Scientist: How does an antibody grip a surface where acidic and basic side chains mingle with aromatic rings and methionines? That is the problem posed by this DUF4440 domain-containing protein from Candidatus Pelagibacterales.

The target sequence is: MSILEKLNKAIMEKDGAAAGELVHDDYKMFSHLKGEYVHMGKAGMVEAVSKGMMSPAKYRILFENDEIGFDHAYVTYQDGNTEALMCCWKFKDGKIIEVETGATKIPK

The starting antibody Fv is: VH: EVQLQQSGAELVKPGASVKLSCTSSGFTSNSPLMQWVKQRPEEGLEWIGRINRERGITKYDPKFQGKATITVDTSSNTAYLQLNSLTSEDTALYYCTRWRSNKYINRLYWGQGTLVTVSA VL: DIQMTQSPASLSASVGETVTITCRASGNIGSDLSWFQQKQGKSPQLLVYSTSFLADGVPSRFSGSGSGTQYSLKINSLQPEDFGTYYCQHDYLGLYTFGGGTKLEIK

Backbone model:
């Protein structure tokens, strides 16, 4: 399984520890909506996975190699809102070090 | 050791300018934003703005456009806040802040604050 | 654009009580709301980020919740060290705004 497939599996299983093993200690996230980095970091990401804050559906990888990957899912959050989420992932030393996110809100 | 060290108190006259500094140590490249916050005596907090240390991109609260200028010197890990055309409304404590994130912590650090007093 | 209304402006409570402080936004802020505590004479400290995430070292008696335009900070079983001033702050499209503050005083 690729690193992105392993990550999606960890998110679906709410396995924060498994997600943390895939993520570089210097992880950061860039939000297209805000035009800047958000302050979640690796610790925040692991907690969000463990709490089940994201429920991906129709997951697909658009592209992936050893340096970069692109994927898409419809993600439902705990408040019931759904986004069509596209992510660009950057890898370093076999771990996820950066993500840049863009999302389209799906009306209820 | 993780710290934000701010420059010392300033006593300035109306109409002058002042430049405050904030030097960070123990932070990582995944935490590029430095922010400035104002607090007038016995009043609430006001966000002034921020700078991305790596890209140089700034963003300001509209009420500080033209009043405040945020810059960085990446070689010294120092951010600056310049305040122009000082009035008594600029008398306040000014804080810098920066996030630090790793596998164990996700925490916002605050400097000790710099008091600016605008007095005739 | 987005205004924040924090309420109440002040609140008296006894040790052991549970209190709730609210912030209402004039528009949807996407759950990007933080809570800060400031004790007299000290720098502010982050309690909660992204609506419900506790900052490191914050006791579990603090909790944040909300969505859309309305957000709350709940403090269960108040302790003597919890008295001080609380601020919400939103991050909307990279612009940050603090609420007006709530002073929590011992009854």
């Amino acid at each position: 399984m690729s690193i992105l497939e392993k990550l999606n599996k960890a998110i679906m299983e709410k396995d924060g520890a498994a997600a943390g093993e895939l993520v570089h200690d210097d992880y950061k996230m860039f939000s297209h909506l805000k035009g800047e980095y958000v302050h979640m970091g690796k610790a925040g990401m692991v907690e969000a996975v463990s709490k089940g804050m994201m429920s991906p559906a129709k997951y697909r990888i658009l592209f992936e190699n050893d340096e970069i990957g692109f994927d898409h899912a419809y993600v439902t959050y705990q408040d019931g809102n759904t986004e069509a989420l596209m992510c660009c992932w950057k890898f370093k030393d076999g771990k996820i070090i950066e993500v840049e996110t863009g999302a389209t809100k799906i009306p209820k | 050791e993780v710290q934000l060290q701010q420059s010392g108190a300033e006593l300035v006259k109306p109409g002058a300018s002042v430049k405050l500094s904030c030097t960070s140590s123990g932070f990582t490249s995944n935490s590029p934003l430095m922010q400035w916050v104002k607090q007038r005596p016995e009043e609430g907090l006001e966000w002034i703005g921020r700078i991305n240390r790596e890209r140089g991109i700034t963003k300001y609260d509209p009420k500080f456009q033209g009043k405040a200028t945020i810059t960085v010197d990446t070689s010294s890990n120092t951010a600056y806040l310049q305040l122009n055309s000082l009035t008594s409304e600029d008398t306040a404590l000014y804080y810098c802040t920066r996030w630090r994130s790793n596998k164990y912590i996700n925490r916002l650090y605050w400097g000790q604050g710099t008091l600016v007093t605008v007095s005739a | 654009d987005i205004q924040m209304t924090q309420s109440p402006a002040s609140l008296s409570a006894s040790v052991g009580e549970t209190v709730t402080i609210t912030c209402r936004a004039s528009g949807n802020i996407g759950s990007d709301l933080s809570w800060f505590q400031q004790k007299q004479g000290k720098s502010p400290q982050l309690l909660v980020y992204s609506t419900s995430f506790l900052a490191d070292g914050v006791p579990s008696r603090f909790s944040g919740s909300g969505s859309g335009t309305q957000y709350s900070l709940k403090i269960n079983s108040l302790q003597p060290e919890d008295f001080g001033t609380y601020y919400c702050q939103h991050d909307y499209l990279g612009l940050y705004t603090f609420g007006g503050g709530t002073k929590l005083e011992i009854k």

Colleague: Every effect on binding we discuss, like every structure, is predicted by computer rather than measured. H: and L: mark the antibody's heavy and light chains, target residues have no prefix, and numbering is sequential along each chain.

Scientist: Take the start as the working design. Do H:W99Q, H:N106W and L:S52E make a stronger or weaker binder?

Colleague: A far weaker one, by prediction. Originally H:W99 rests against H39, H:N106 hydrogen-bonds to the H39 and M40 backbone, and L:S52 grazes K51. The variant cannot be placed reliably; losing one ring and crowding in another may disrupt the fit.

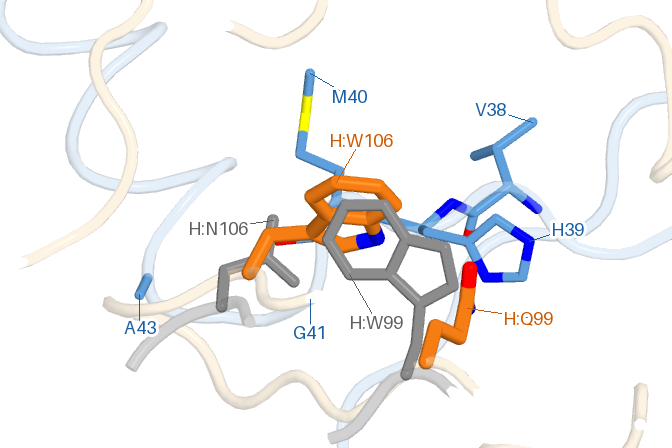
H:N106W and H:W99Q overlaid on the earlier pose near H39 and M40, with old side chains gray, new ones orange and target residues blue. These views use one predicted model apiece and draw its polar contacts as dashes; some don't hold up in repeat predictions, and the text doesn't count them.

Scientist: Could H:S101K, L:S31N and L:F53V weaken the interaction?

Colleague: Yes, severely, the prediction says. Both serines make only glancing contacts, while L:F53 lies against E47, A48 and M53. No trustworthy complex emerges, but lysine may be too long and valine too short.

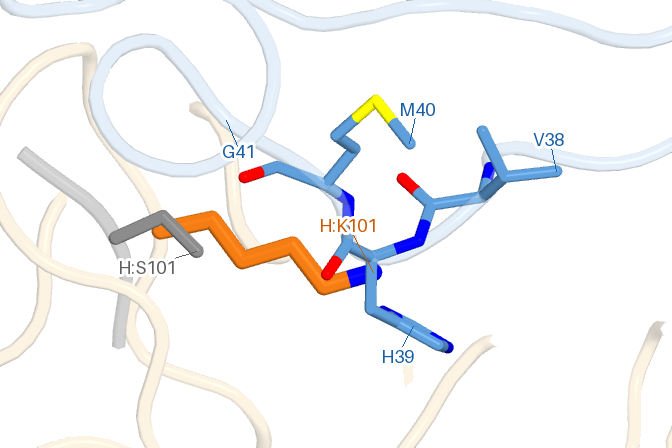
H:S101K overlaid on the earlier pose near H39, M40 and G41.

Scientist: Are H:N52D and L:Y96R likely to strengthen binding?

Colleague: Yes, likely, and both enter the working design. H:D52 gives up asparagine's hydrogen bond to E36 and settles against Y37. L:R96 forms a salt bridge with E36, where tyrosine had no stable contact, and H:E54 gains a hydrogen bond to Y37. Pairing E36 with a positive charge plausibly helps, though neither mutation is tested alone.

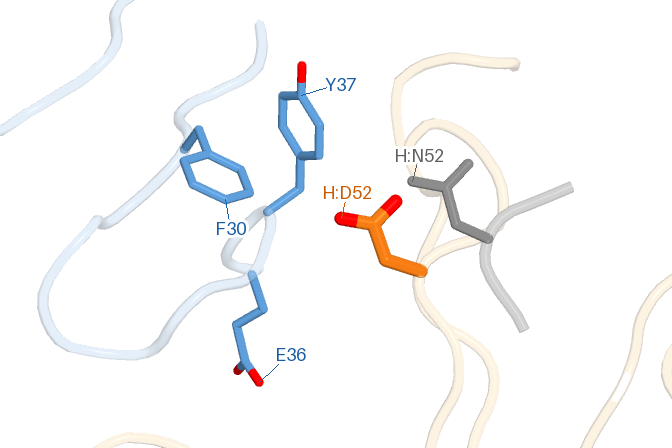
H:N52D beside F30, E36 and Y37.

Scientist: Do H:D52W, H:W99L and L:Y49T reduce binding?

Colleague: Yes, the predicted loss is large, with no dependable pose. H:W99 and L:Y49 both lean on H39, so two of its aromatic partners vanish together. Tryptophan may also overfill the space H:D52 occupies beside Y37.

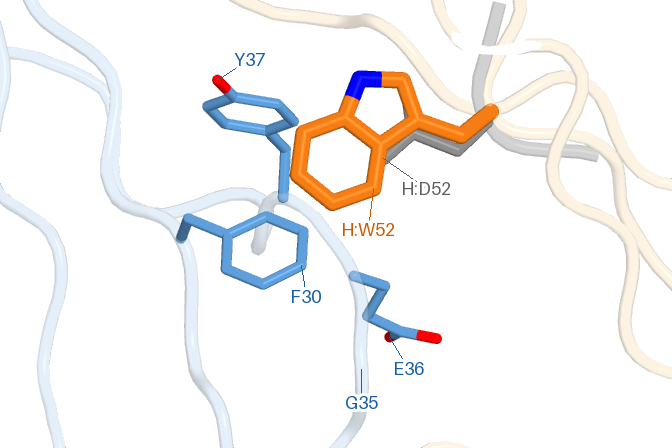
H:D52W overlaid on the earlier pose near E36 and Y37.

Scientist: Characterise the outcome of H:N30T, H:D52V and H:Y104D.

Colleague: Impaired binding is predicted. H:T30 keeps D26 but loses K28 and a hydrogen bond to the Y27 backbone, while H:D104 loses a faint touch on A43. H:V52 meets E36 and Y37, but H:E54 and H:R55 stop resting on Y37. Loosening around that ring may be the cost.

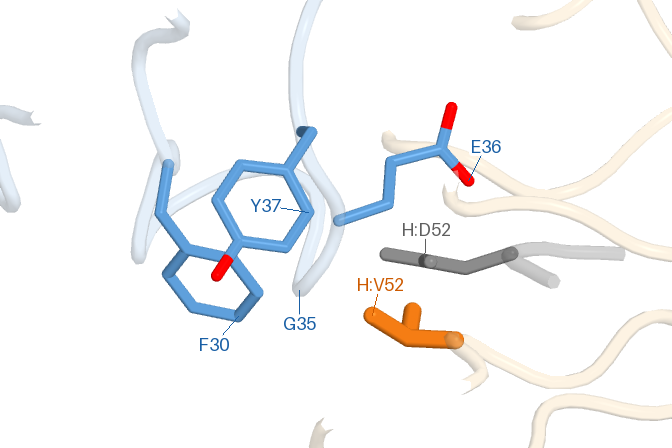
H:D52V beside F30, E36 and Y37.

Scientist: Is the variant with H:R50K and L:F53R stronger or weaker?

Colleague: Neither; it is predicted to bind about equally, so the working design stays. H:K50 preserves the E36 salt bridge. L:R53 trades nonpolar contact with E47 and M53 for an E47 salt bridge and a hydrogen bond to the G44 backbone, apparently an even exchange.

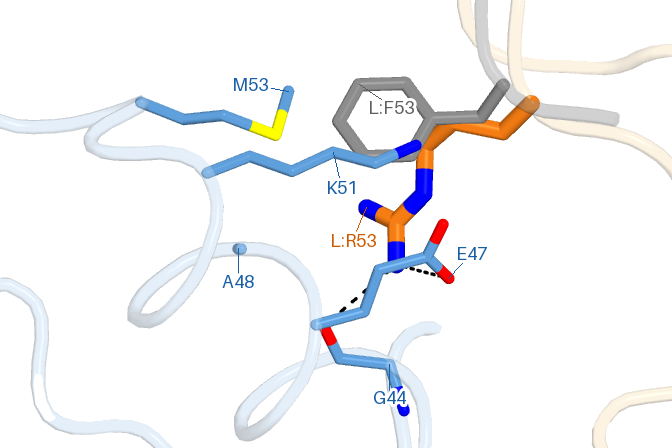
L:F53R near G44, E47 and M53.

Scientist: Could H:W99Y, H:N102D and L:S50L weaken it?

Colleague: Unlikely; predicted binding stays similar, and none is kept. Tyrosine still offers H39 a ring, H:D102 retains the backbone-to-backbone hydrogen bond with A43, and L:L50 reaches M40. That gain may offset H:E54 letting go of Y37.

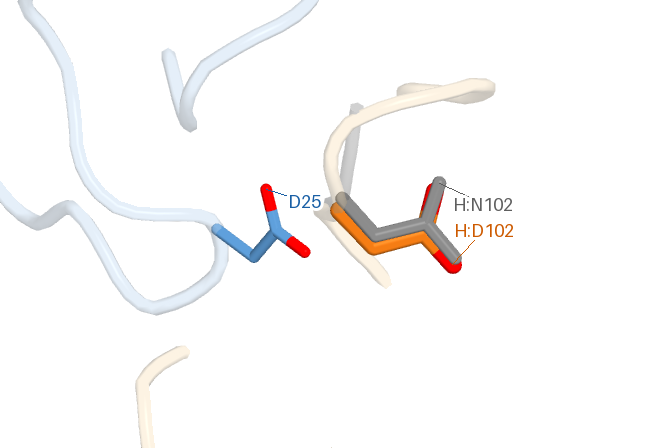
H:N102D near D25.

Scientist: Are L:S52T, L:F53V and L:Y92I likely to strengthen binding?

Colleague: No, they probably weaken it. Light contacts of L:S52 with K51 and L:Y92 with K105 disappear, and L:V53 leaves E47 and only skims M53. Valine appears in two weaker variants, suggesting that this position needs reach, which phenylalanine and arginine both supply.

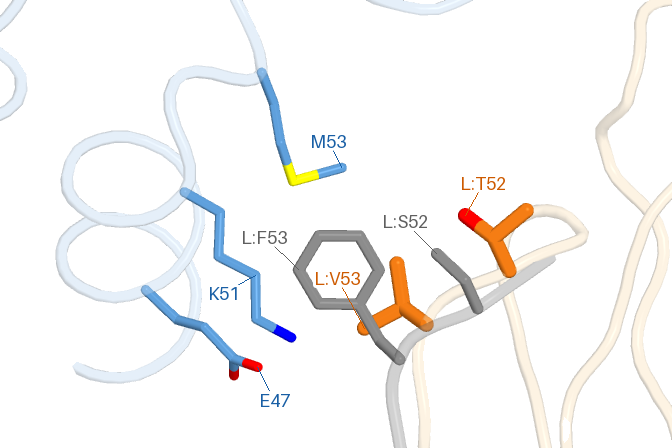
L:F53V and L:S52T near E47, K51 and M53.

Scientist: Do H:R50K and L:G30N reduce binding?

Colleague: No, modelled binding holds, without displacing the working design. Lysine again pairs with E36, shifting its hydrogen bond from the G35 backbone to that of K34. L:N30 loses only a marginal D79 contact. The charge at H:50 seems to matter more than which residue carries it.

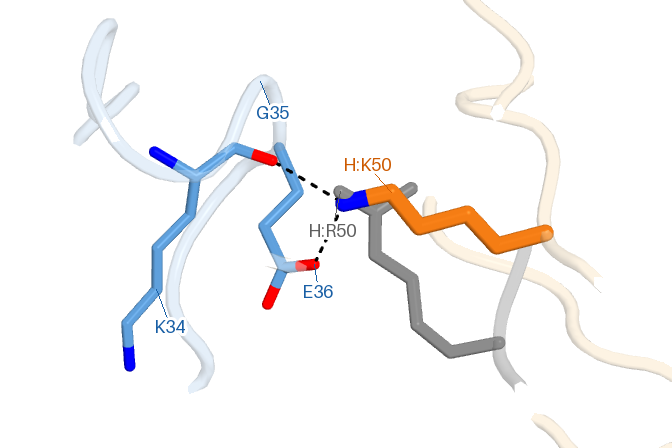
H:R50K beside K34, G35 and E36.

Scientist: What is the outcome of H:N106T, L:Y92S and L:G94S?

Colleague: Essentially unchanged binding in the prediction, so none is adopted. The shorter H:T106 loses the hydrogen bond to the H39 backbone, L:S92 leaves K105, and L:S94 nestles against K34. The lost bond seems dispensable or compensated.

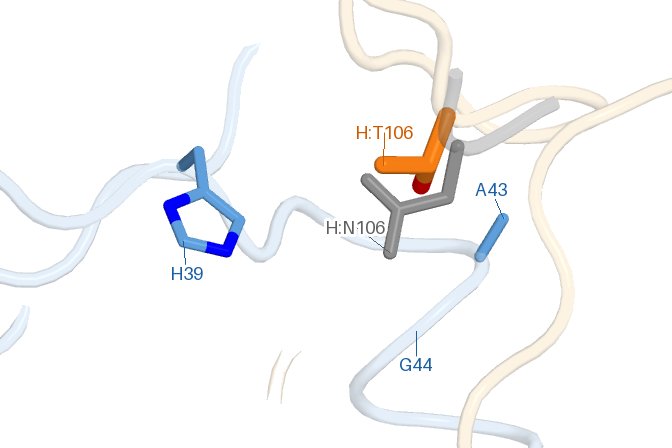
H:N106T near H39, A43 and G44.

Scientist: Do H:P32V, H:L33Q and L:L93F give a stronger or weaker binder?

Colleague: Neither, by prediction, and the working design stands. H:V32 adds contact with K28, H:Q33 hydrogen-bonds to E36 and the Y37 backbone, and L:F93 covers the target's L33 as leucine did. But H:E54 loses its Y37 hydrogen bond and L:Y49 leaves H39, perhaps cancelling the gains.

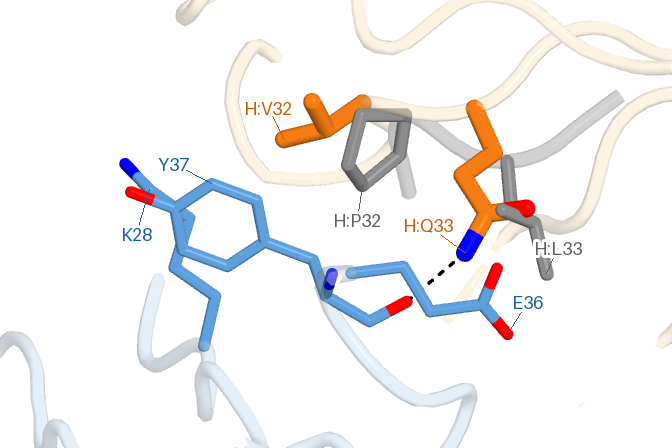
H:L33Q and H:P32V beside K28, E36 and Y37.

Scientist: Could H:N102R, L:S31V and L:D32Q weaken the interaction?

Colleague: Yes, they likely do. H:R102 loses the backbone bond with A43 and merely brushes D25, despite their opposite charges. L:V31 loses a slight D79 contact, and neutral L:Q32 turns the K34 salt bridge into a hydrogen bond. Any of these could contribute.

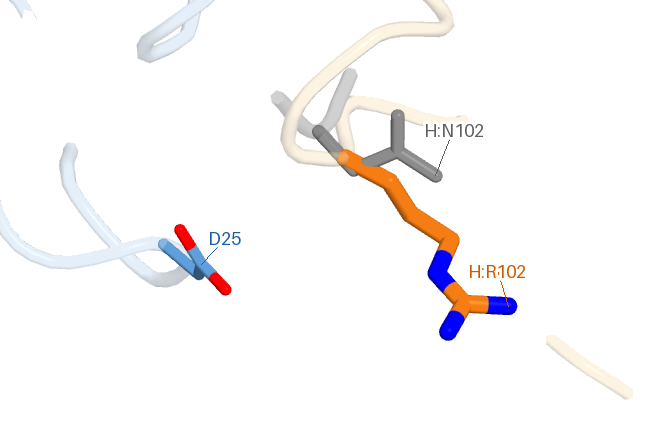
H:N102R near D25.

Scientist: Are H:R55Y, H:S101D and L:G94S likely to strengthen binding?

Colleague: No, they probably weaken it greatly, leaving no credible pose. In the working design, H:R55 lies against F30 and Y37, hydrogen-bonds to Y37 and forms a salt bridge with E100, which tyrosine cannot do. H:S101 hydrogen-bonds to the H39 backbone, where a charge may fit poorly. L:G94S, already tolerated once, is less suspect.

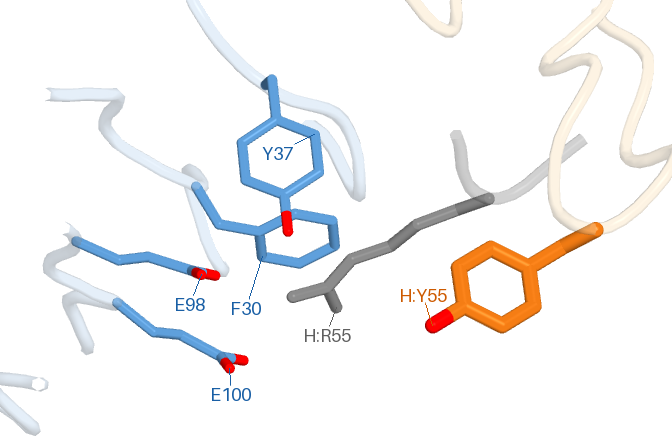
H:R55Y near F30, Y37, E98 and E100.

Scientist: Do H:N30T and H:P32N reduce binding?

Colleague: No, they increase predicted binding and join the working design. H:T30 again keeps only D26, H:N32 touches Y37 as proline did, and H:N106 gains a hydrogen bond to H39. The local contacts do not explain the improvement. H:N30T also appears in a weaker variant, so its company evidently matters.

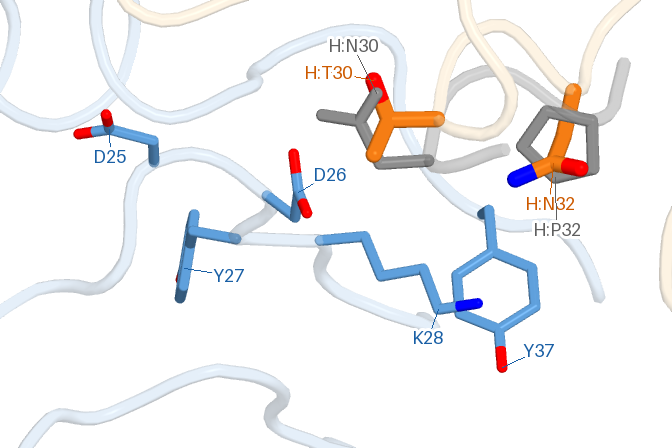
H:N30T and H:P32N near D26, K28 and Y37.

Scientist: How would you characterise H:L33M, H:N102V and L:R96K?

Colleague: Predicted binding is impaired. H:M33 and L:K96 preserve their contacts with E36, but H:V102 loses the backbone bond with A43, which passes to H:K103. H:D52 and H:R55 also lose hydrogen bonds to Y37. A shift in the loop carrying H:102 may be responsible.

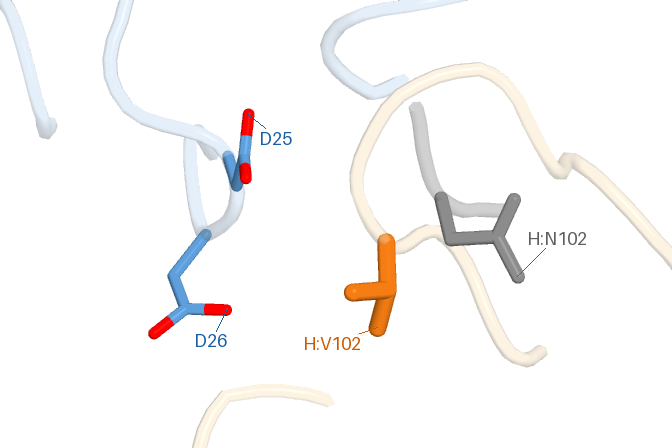
H:N102V near D25 and D26.

Scientist: Do H:Y104N, L:Y49W and L:L95I make a stronger or weaker binder?

Colleague: A stronger one, by prediction, and all three are kept. At framework position L:49, tryptophan gives up tyrosine's hydrogen bond to E47 but spans both H39 and M40. H:N104 still only grazes A43, and L:95 has no lasting contact before or after. The broader ring is a plausible cause, though not isolated.

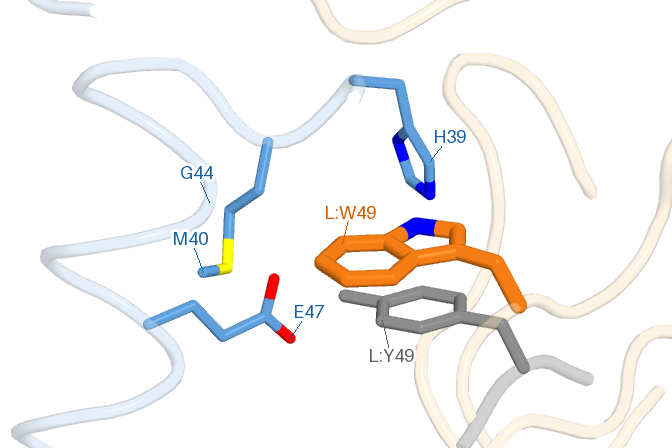
L:Y49W beside H39, M40 and E47.

Scientist: Which design is best overall?

Colleague: This one, carrying H:N30T, H:P32N, H:N52D, H:Y104N, L:Y49W, L:L95I and L:Y96R. It is predicted to bind far better than the start, with a confidently modelled interface.

Its sequence is: VH: EVQLQQSGAELVKPGASVKLSCTSSGFTSTSNLMQWVKQRPEEGLEWIGRIDRERGITKYDPKFQGKATITVDTSSNTAYLQLNSLTSEDTALYYCTRWRSNKNINRLYWGQGTLVTVSA VL: DIQMTQSPASLSASVGETVTITCRASGNIGSDLSWFQQKQGKSPQLLVWSTSFLADGVPSRFSGSGSGTQYSLKINSLQPEDFGTYYCQHDYLGIRTFGGGTKLEIK

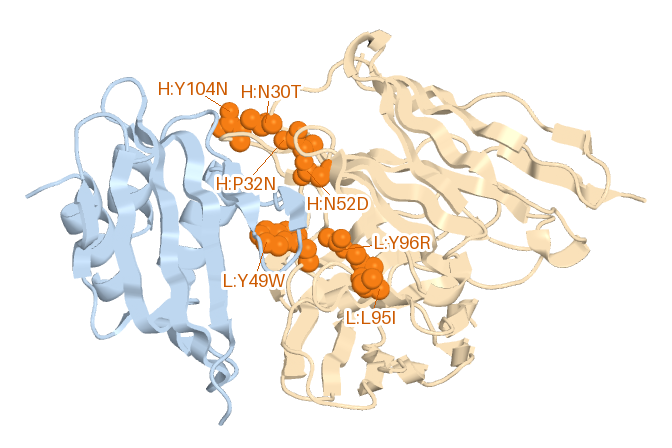
The final complex, with the target pale blue, the binder pale orange and side chains that differ from the start as orange spheres.

Scientist: So what does this target want from a binder?

Colleague: The predictions favor matched charges: positive side chains at H:50 and L:96 for E36, acids at L:32 and L:91 for K34, H:E54 for K28, and H:R55 for E100. Around Y37 they favor the compact, polar H:D52 alongside H:E54 and H:R55. H39 suits aromatic rings at H:99 and L:49, while E47 and M53 suit phenylalanine at L:53, with arginine tolerated. They also favor serine at H:101, and asparagine or aspartate at H:102, where both keep the backbone bond with A43.

The predictions disfavor variants with a non-aromatic H:99, valine at L:53, a charge at H:101, tryptophan at H:52 or H:106, or the loss of H:R55 or L:D32. Since every trial combines mutations, each of these preferences remains an inference.